# Designing a minibinder for the FtsQ POTRA domain

The surface this binder covers spans short helices, a strand and nearby loops, mixing exposed leucines and a tyrosine with polar side chains and open backbone. It belongs to the POTRA domain of the cell division protein FtsQ from Mycobacterium tuberculosis.

Target: MSAREIVIIGIGAVSREEVLDAARVRPATPLLQIDTQQVADRVATIRRVASARVQRQYPSALRITIVER

Starting binder, 88 residues: SEAIIQRAENIVNKAARIFKKLKKAGLGKSKRIRLQIKVVRKTLKQLVKLYKKYKKKLSKEDREKAKNQISYARKLLKKYKKELKKIQ

Folding the sequences together gives this model.
């Protein structure tokens, strides 16, 4: 059972592609093997991102919520 | 309620770090799967204990999240046990 979907909430000027590139989550990675804090930390390195929160949505989704600067 | 959900996420993130280490350890397939089963069992036990303790303090939505999380862990445990049987 792996991440099949990445749901991104709160984007405006930051593109979906930028968030996905920073997150570096392989599509086939099982949800239990994803350290959501590490993903959030990587997304927060984007200059326009003020904060990021990453949550597992069972059975197969990862939700990334950002607040832009 | 938010603190309880965060504690559950911390439990799962700890398991995720162990899975990453197991992947890098170069173990034989049987030994890796046996260790993965141990990790999932411990994670499941910790989640069930946490949610049983705080069930009445959880919203309906958060109880559903807990149910889905526990169901996922149970399915994963069953998957690994099945995989172990195939190689023995």
């Amino acid at each position: 059972m792996s991440a099949r979907e990445i749901v991104i909430i709160g984007i405006g000027a930051v593109s979906r592609e930028e968030v996905l590139d920073a997150a570096r989550v392989r599509p086939a990675t099982p949800l239990l093997q994803i350290d959501t804090q590490q993903v959030a930390d990587r997304v927060a390195t984007i200059r326009r991102v003020a904060s990021a929160r990453v949550q597992r949505q069972y059975p197969s989704a990862l939700r990334i919520t950002i607040v832009e600067r | 309620s938010e603190a309880i959900i965060q504690r559950a996420e911390n439990i799962v993130n700890k398991a995720a770090r162990i899975f990453k280490k197991l992947k890098k350890a170069g173990l034989g397939k049987s030994k890796r799967i046996r260790l993965q089963i141990k990790v999932v069992r411990k994670t499941l036990k910790q989640l069930v204990k946490l949610y049983k303790k705080y069930k009445k303090k959880l919203s309906k939505e958060d109880r559903e999240k807990a149910k889905n999380q526990i169901s996922y862990a149970r399915k994963l445990l069953k998957k690994y046990k099945k995989e172990l049987k195939k190689i023995q």

All structures and binding effects here are computed, and only experiments could confirm them.

Binder helix 1 lies along target residues L32 to T36 and R56, while helix 3 covers the target's M1, L31, L32, Y58 and P59. Each mutant is made from, and compared with, the current lead, initially the starting binder. Mutations are always in the binder.

## 1. K20Q

Binder K20, on helix 1, grazes target Q38. Is predicted binding gained or reduced with K20Q?

Result: Gained, and this becomes the current lead. Glutamine hydrogen-bonds to target Q38 and the Q33 backbone, suggesting that an amide suits this polar edge.

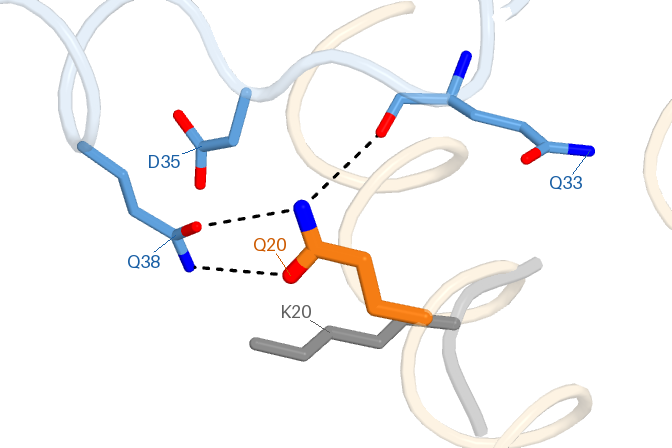
K20Q beside target Q33, D35 and Q38, with the old side chain gray, the new one orange and the target's residues blue. Only one of the repeated predictions is pictured each time, with dashes for its possible hydrogen bonds; the text counts only contacts that most of the models share.

## 2. V12Y/Y72V

Binder V12 rests against target L32 and R56, while binder Y72 contacts target M1, L31, L32, Y58 and P59. With V12Y/Y72V, would the modelled complex be more or less stable?

Result: Far less stable. No reliable pose emerges. Crowding at position 12 or losing the ring at 72 could be responsible.

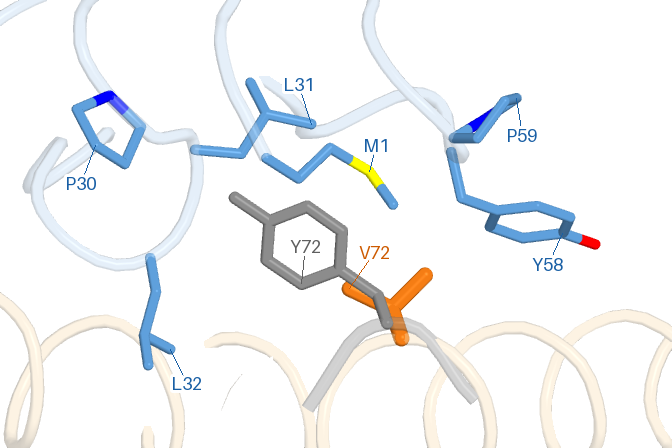
Y72V amid target M1, L31, L32, Y58 and P59.

## 3. F19D/Q20F

Binder F19 lies against target L32 and Q33, and binder Q20 bonds to target Q33 and Q38. Does F19D/Q20F strengthen, weaken or preserve binding?

Result: Preserves it, by this estimate, and the lead stays. Aspartate hydrogen-bonds to target Q33, while phenylalanine finds no lasting partner. New helix 3 contacts with target Y58 and P30 may offset the losses.

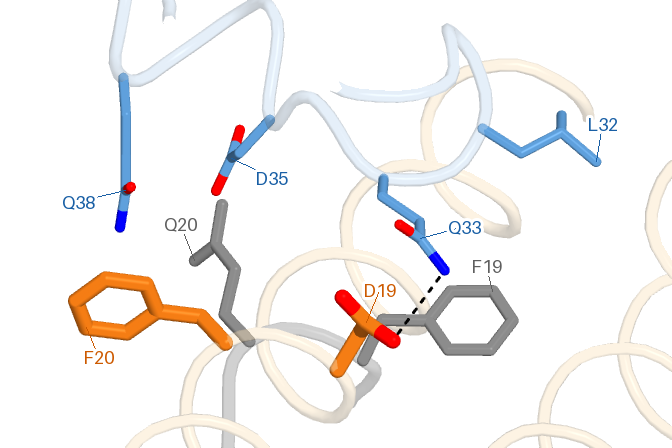
F19D/Q20F near target L32, Q33, D35 and Q38.

## 4. N13S

Binder N13 touches target D35 and hydrogen-bonds to target R56 and to both the side chain and backbone of T36. Is N13S predicted to hold on as well?

Result: No, far less well. Serine only brushes target T36 and R56, and is probably too short to reproduce the amide's network.

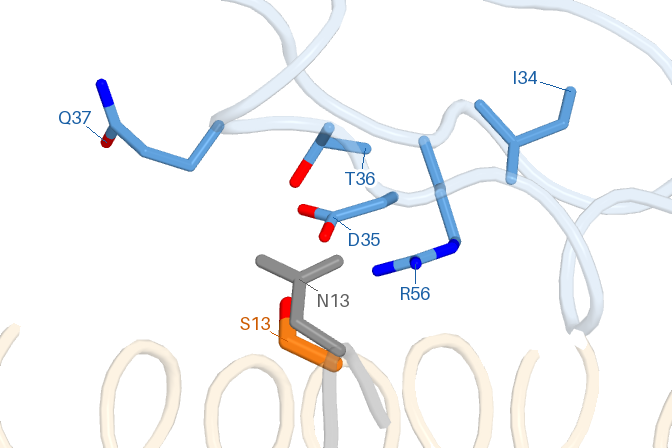
N13S facing target D35, T36 and R56.

## 5. L58F/A73Y

Binder L58 sits in a loop without lasting target contact, and A73, on helix 3, grazes target L32. Is computed binding gained or reduced with L58F/A73Y?

Result: Greatly reduced. Tyrosine presses against target L32, the binder shifts, and its E9 loses a salt bridge to target R56. The ring may be too bulky here, though L58F could contribute.

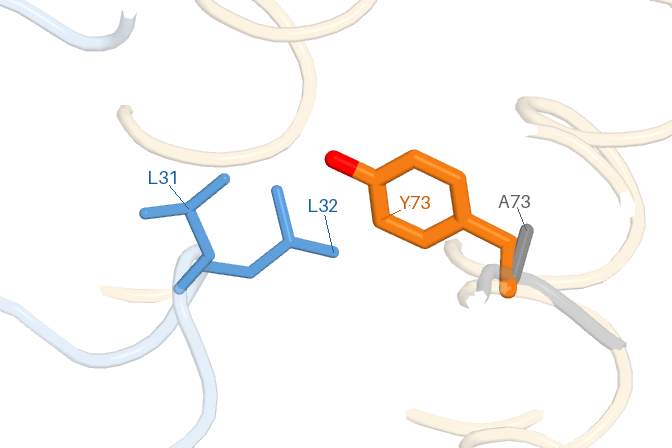
A73Y by target L31 and L32, with the old binder overlaid on the new pose.

## 6. V12W/K23T

Binder V12 contacts target L32 and R56, while K23, further along helix 1, has no steady partner. Would V12W/K23T make the predicted complex more or less stable?

Result: Much less stable. Tryptophan adds a hydrogen bond to target Y58, and threonine one to target Q33, but binder Q69 and Y72 each lose one. The large indole plausibly unsettles helix 3.

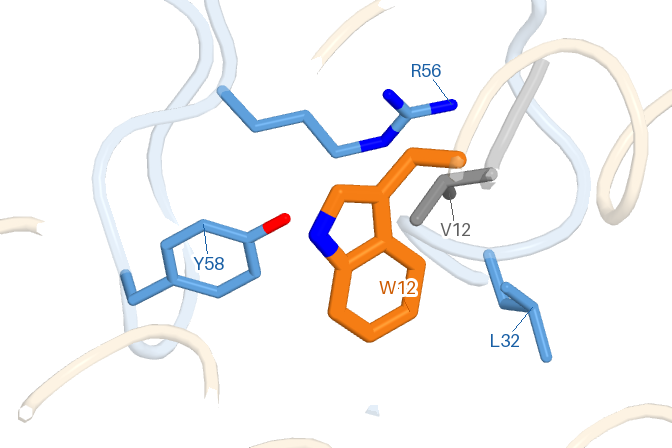
V12W against target L32, R56 and Y58.

## 7. K65Y/N68R

On binder helix 3, K65 makes no lasting contact and N68 skims target Y58. Is K65Y/N68R expected to strengthen, weaken or preserve binding?

Result: Strengthen it, and both mutations join the current lead. The new tyrosine settles against target Y58, while arginine still only skims it. Aromatic packing is the likelier cause, although neither mutation is tested alone.

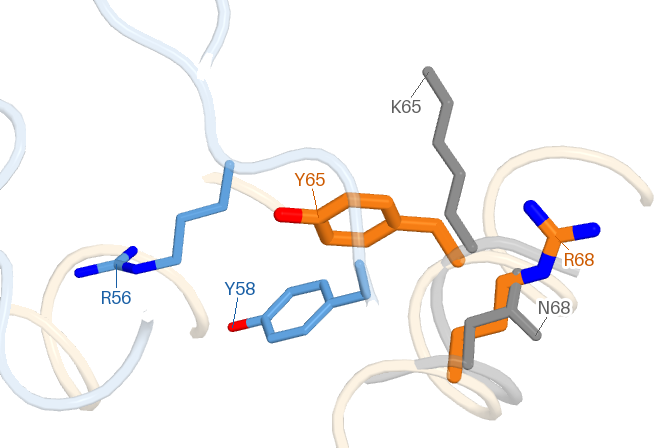
K65Y/N68R beside target R56 and Y58.

## 8. Q69E/E83Q

Binder Q69 leans on and hydrogen-bonds to target Y58, while E83, later in helix 3, has no steady partner. Does the modelled Q69E/E83Q mutant hold on as well as before?

Result: Yes, and even better, so both mutations carry forward. Neither position changes its contacts, leaving the cause uncertain, though a carboxylate may accept the tyrosine's hydrogen bond more strongly. Among several shifts elsewhere, binder E9 reaches target T36 and binder Y65 reaches target Q55.

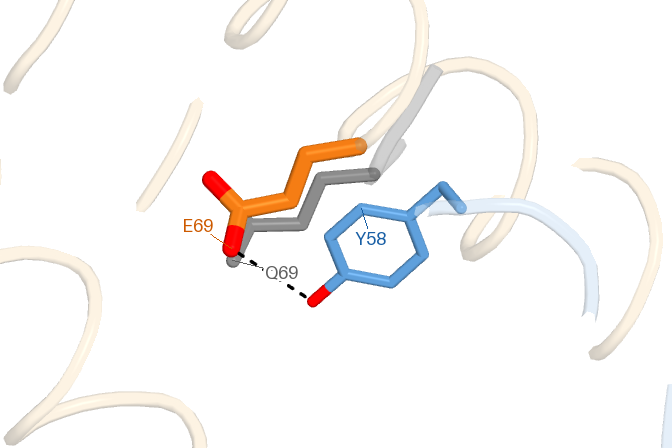
Q69E next to target Y58.

## 9. Y65L/K75F

Binder Y65 now contacts target Q55 and Y58 and hydrogen-bonds to the target's R56 backbone. Binder K75 grazes target M1. Is predicted binding gained or reduced with Y65L/K75F?

Result: Sharply reduced. Leucine keeps none of the tyrosine's contacts, while phenylalanine still only grazes the target, so position 65 is the likelier cause.

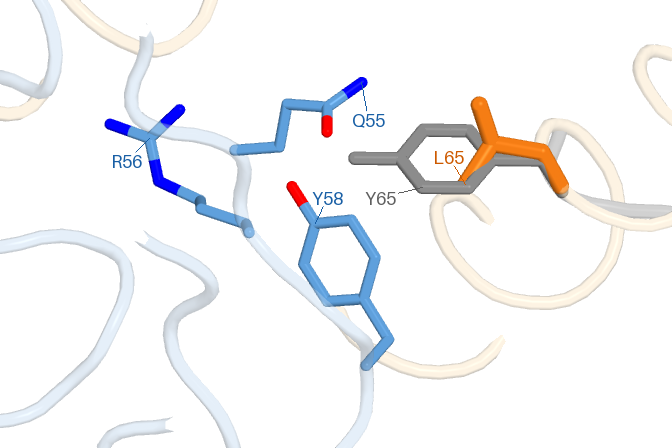
Y65L near target Q55, R56 and Y58.

## 10. A16D/V40L

Binder A16 nestles against target Q33 and I34, and V40, on helix 2, brushes target L32. With A16D/V40L, would the computed complex be more or less stable?

Result: Far less stable. The binder cannot be placed with confidence. One possibility is that the snug alanine site cannot accommodate a charged group.

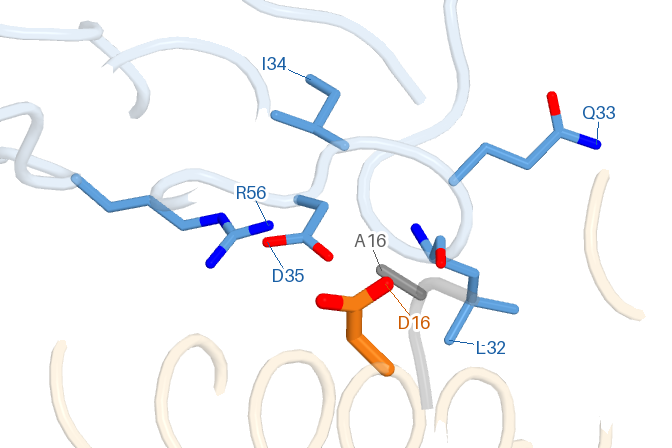
A16D with target L32, Q33, I34 and D35.

## 11. A15G/K29A

Binder A15 lightly touches target L32, while K29, on helix 2, makes no lasting contact. Does A15G/K29A strengthen, weaken or preserve binding?

Result: Preserves it, by this estimate, and the lead stays. Both positions remain marginal to the interface. Elsewhere, a few contacts trade places, and binder Q20 loses its backbone bond to target Q33.

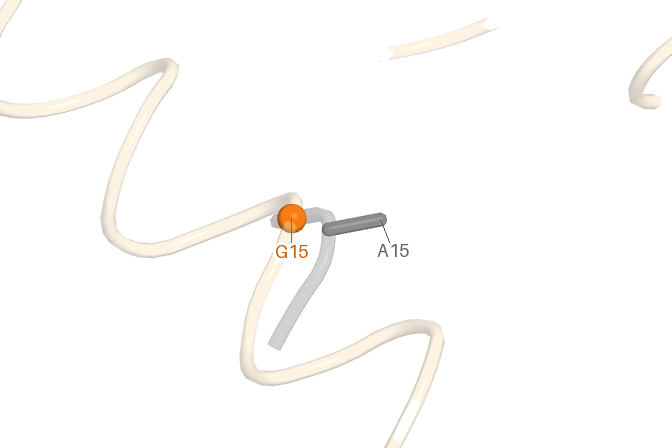
A15G, with no target residue near enough to draw.

## 12. Q20H

In the current lead, Q20 hydrogen-bonds to the target's Q33 backbone. Is Q20H predicted to hold on as well?

Result: No, less well. Histidine finds no steady partner, but that bond also vanishes harmlessly in mutants 3 and 11. Binder F19 and Y72 lose, respectively, packing and a backbone bond with target L32, which may contribute.

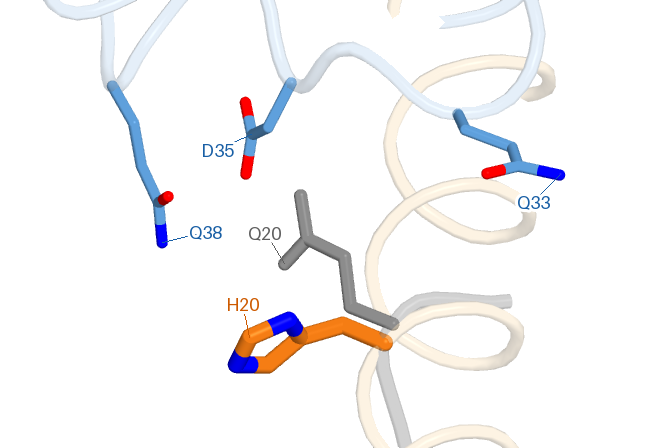
Q20H beside target Q33, D35 and Q38.

## 13. L58F/E69L

Binder L58 has no regular target contact, while binder E69 touches and hydrogen-bonds to target Y58. Is modelled binding gained or reduced with L58F/E69L?

Result: Greatly reduced. Leucine keeps the packing but cannot hydrogen-bond, and binder Y65 loses its hold on target Q55 and R56. That suggests position 69 needs a polar tip, though L58F, shared with mutant 5, remains a suspect.

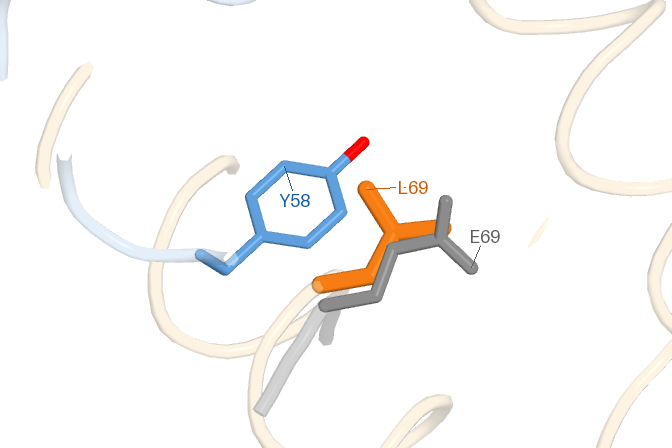
E69L next to target Y58.

## 14. N13K/K60E

Binder N13 bridges target T36 and R56, while K60, on helix 3, has no steady partner. Would N13K/K60E leave the predicted complex more or less stable?

Result: Much less stable. There is no dependable pose to inspect. Lysine probably breaks the amide's network and brings positive charge close to target R56.

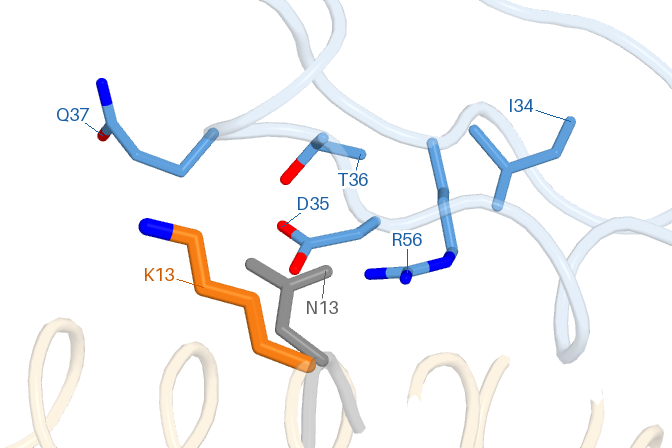
N13K overlaid on the earlier pose, near target D35, T36 and R56.

## 15. K23R

Binder K23 sits near target R26, another positive charge. Is K23R expected to strengthen, weaken or preserve binding?

Result: Preserve it, so the lead stays. Arginine keeps the same charge in the same place, presumably leaving any repulsion unchanged.

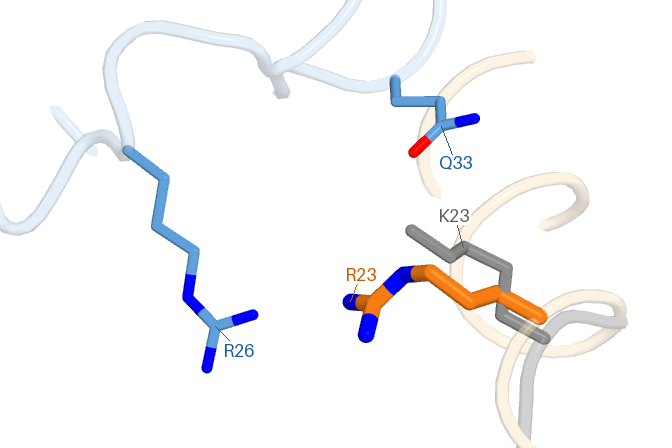
K23R near target R26 and Q33.

## 16. I87V

Binder I87, at the end of helix 3, makes no lasting target contact. Is I87V predicted to hold on as well?

Result: Yes, just as well, and the lead stays. Valine is equally uninvolved, which likely explains the tie.

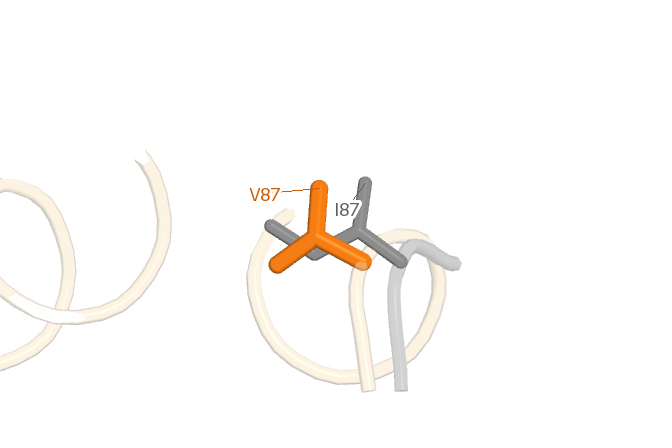
I87V, with no target residue in drawing range.

## 17. N13R/Q20T

Binder N13 hydrogen-bonds to target T36 and R56, and binder Q20 to the target's Q33 backbone. Is computed binding gained or reduced with N13R/Q20T?

Result: Heavily reduced. No trustworthy pose appears. Arginine's length and charge probably disrupt the asparagine site, though Q20T may add to the damage.

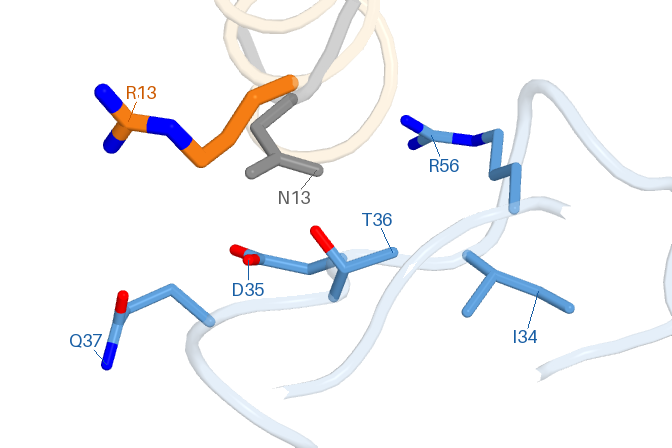
N13R with target D35, T36 and R56.

## 18. A15S

Binder A15 just reaches target L32. With A15S, would the modelled complex be more or less stable?

Result: About equally stable, and the lead stays. Serine makes the same faint contact as alanine and glycine, suggesting that small residues are interchangeable here.

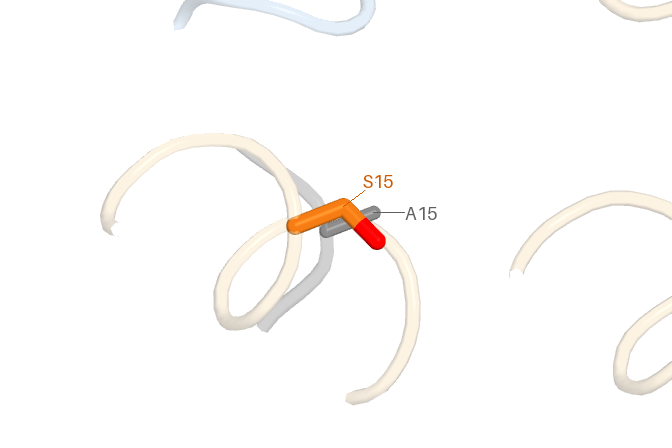
A15S, with no target residue close enough to show.

## 19. Q20K/E69Q

Binder Q20 bonds to the target's Q33 backbone, and binder E69 to target Y58. Does Q20K/E69Q, which restores both starting residues, strengthen, weaken or preserve binding?

Result: Weakens it, by this estimate. Lysine merely brushes target Q38, while glutamine keeps its contacts with target Y58. This fits mutant 1 in reverse, but the share due to position 69 is unresolved.

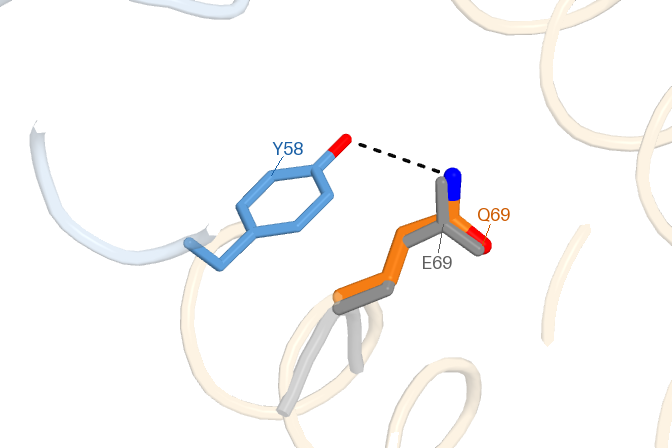
E69Q next to target Y58.

## What this target wants

The best design is mutant 8, carrying K20Q/K65Y/N68R/Q69E/E83Q. It is predicted to bind far better than the starting binder, with a confidently modelled interface.

Final binder: SEAIIQRAENIVNKAARIFQKLKKAGLGKSKRIRLQIKVVRKTLKQLVKLYKKYKKKLSKEDREYAKREISYARKLLKKYKKQLKKIQ

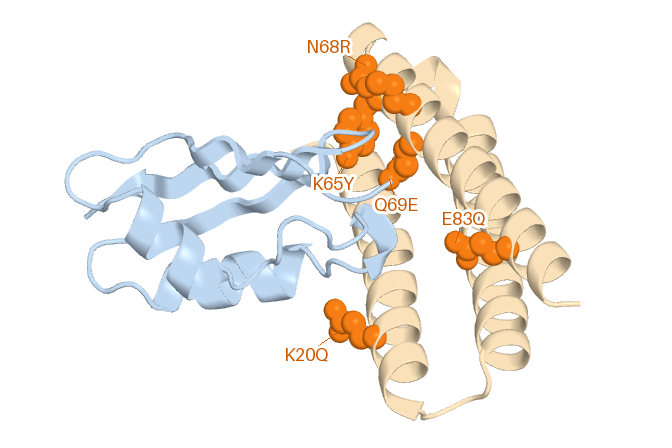
The final complex, with the target pale blue, the binder pale orange and side chains changed from the start as orange spheres.

On binder helix 1, the predictions most clearly favor asparagine at 13, whose short amide links target T36 and R56. They also lean toward compact, nonpolar V12 and A16, and prefer glutamine to lysine or histidine at 20. Binder E9 and R17 form salt bridges with target R56 and D35, though neither is tested by mutation.

On helix 3, they favor surrounding target Y58 with a tyrosine at 65 and a hydrogen-bonding residue, apparently glutamate, at 69. Binder Y72 and L76 cover the patch around target M1 and L32, with the tyrosine also bonding to backbone. The evidence for this helix comes from paired mutations, so individual credit is tentative.

Modest changes at binder positions 15, 23 and 87 appear neutral. The predictions argue against replacing N13 and, less directly, against large rings at 12 or 73, charge at 16, and aliphatic replacements at 65, 69 or 72.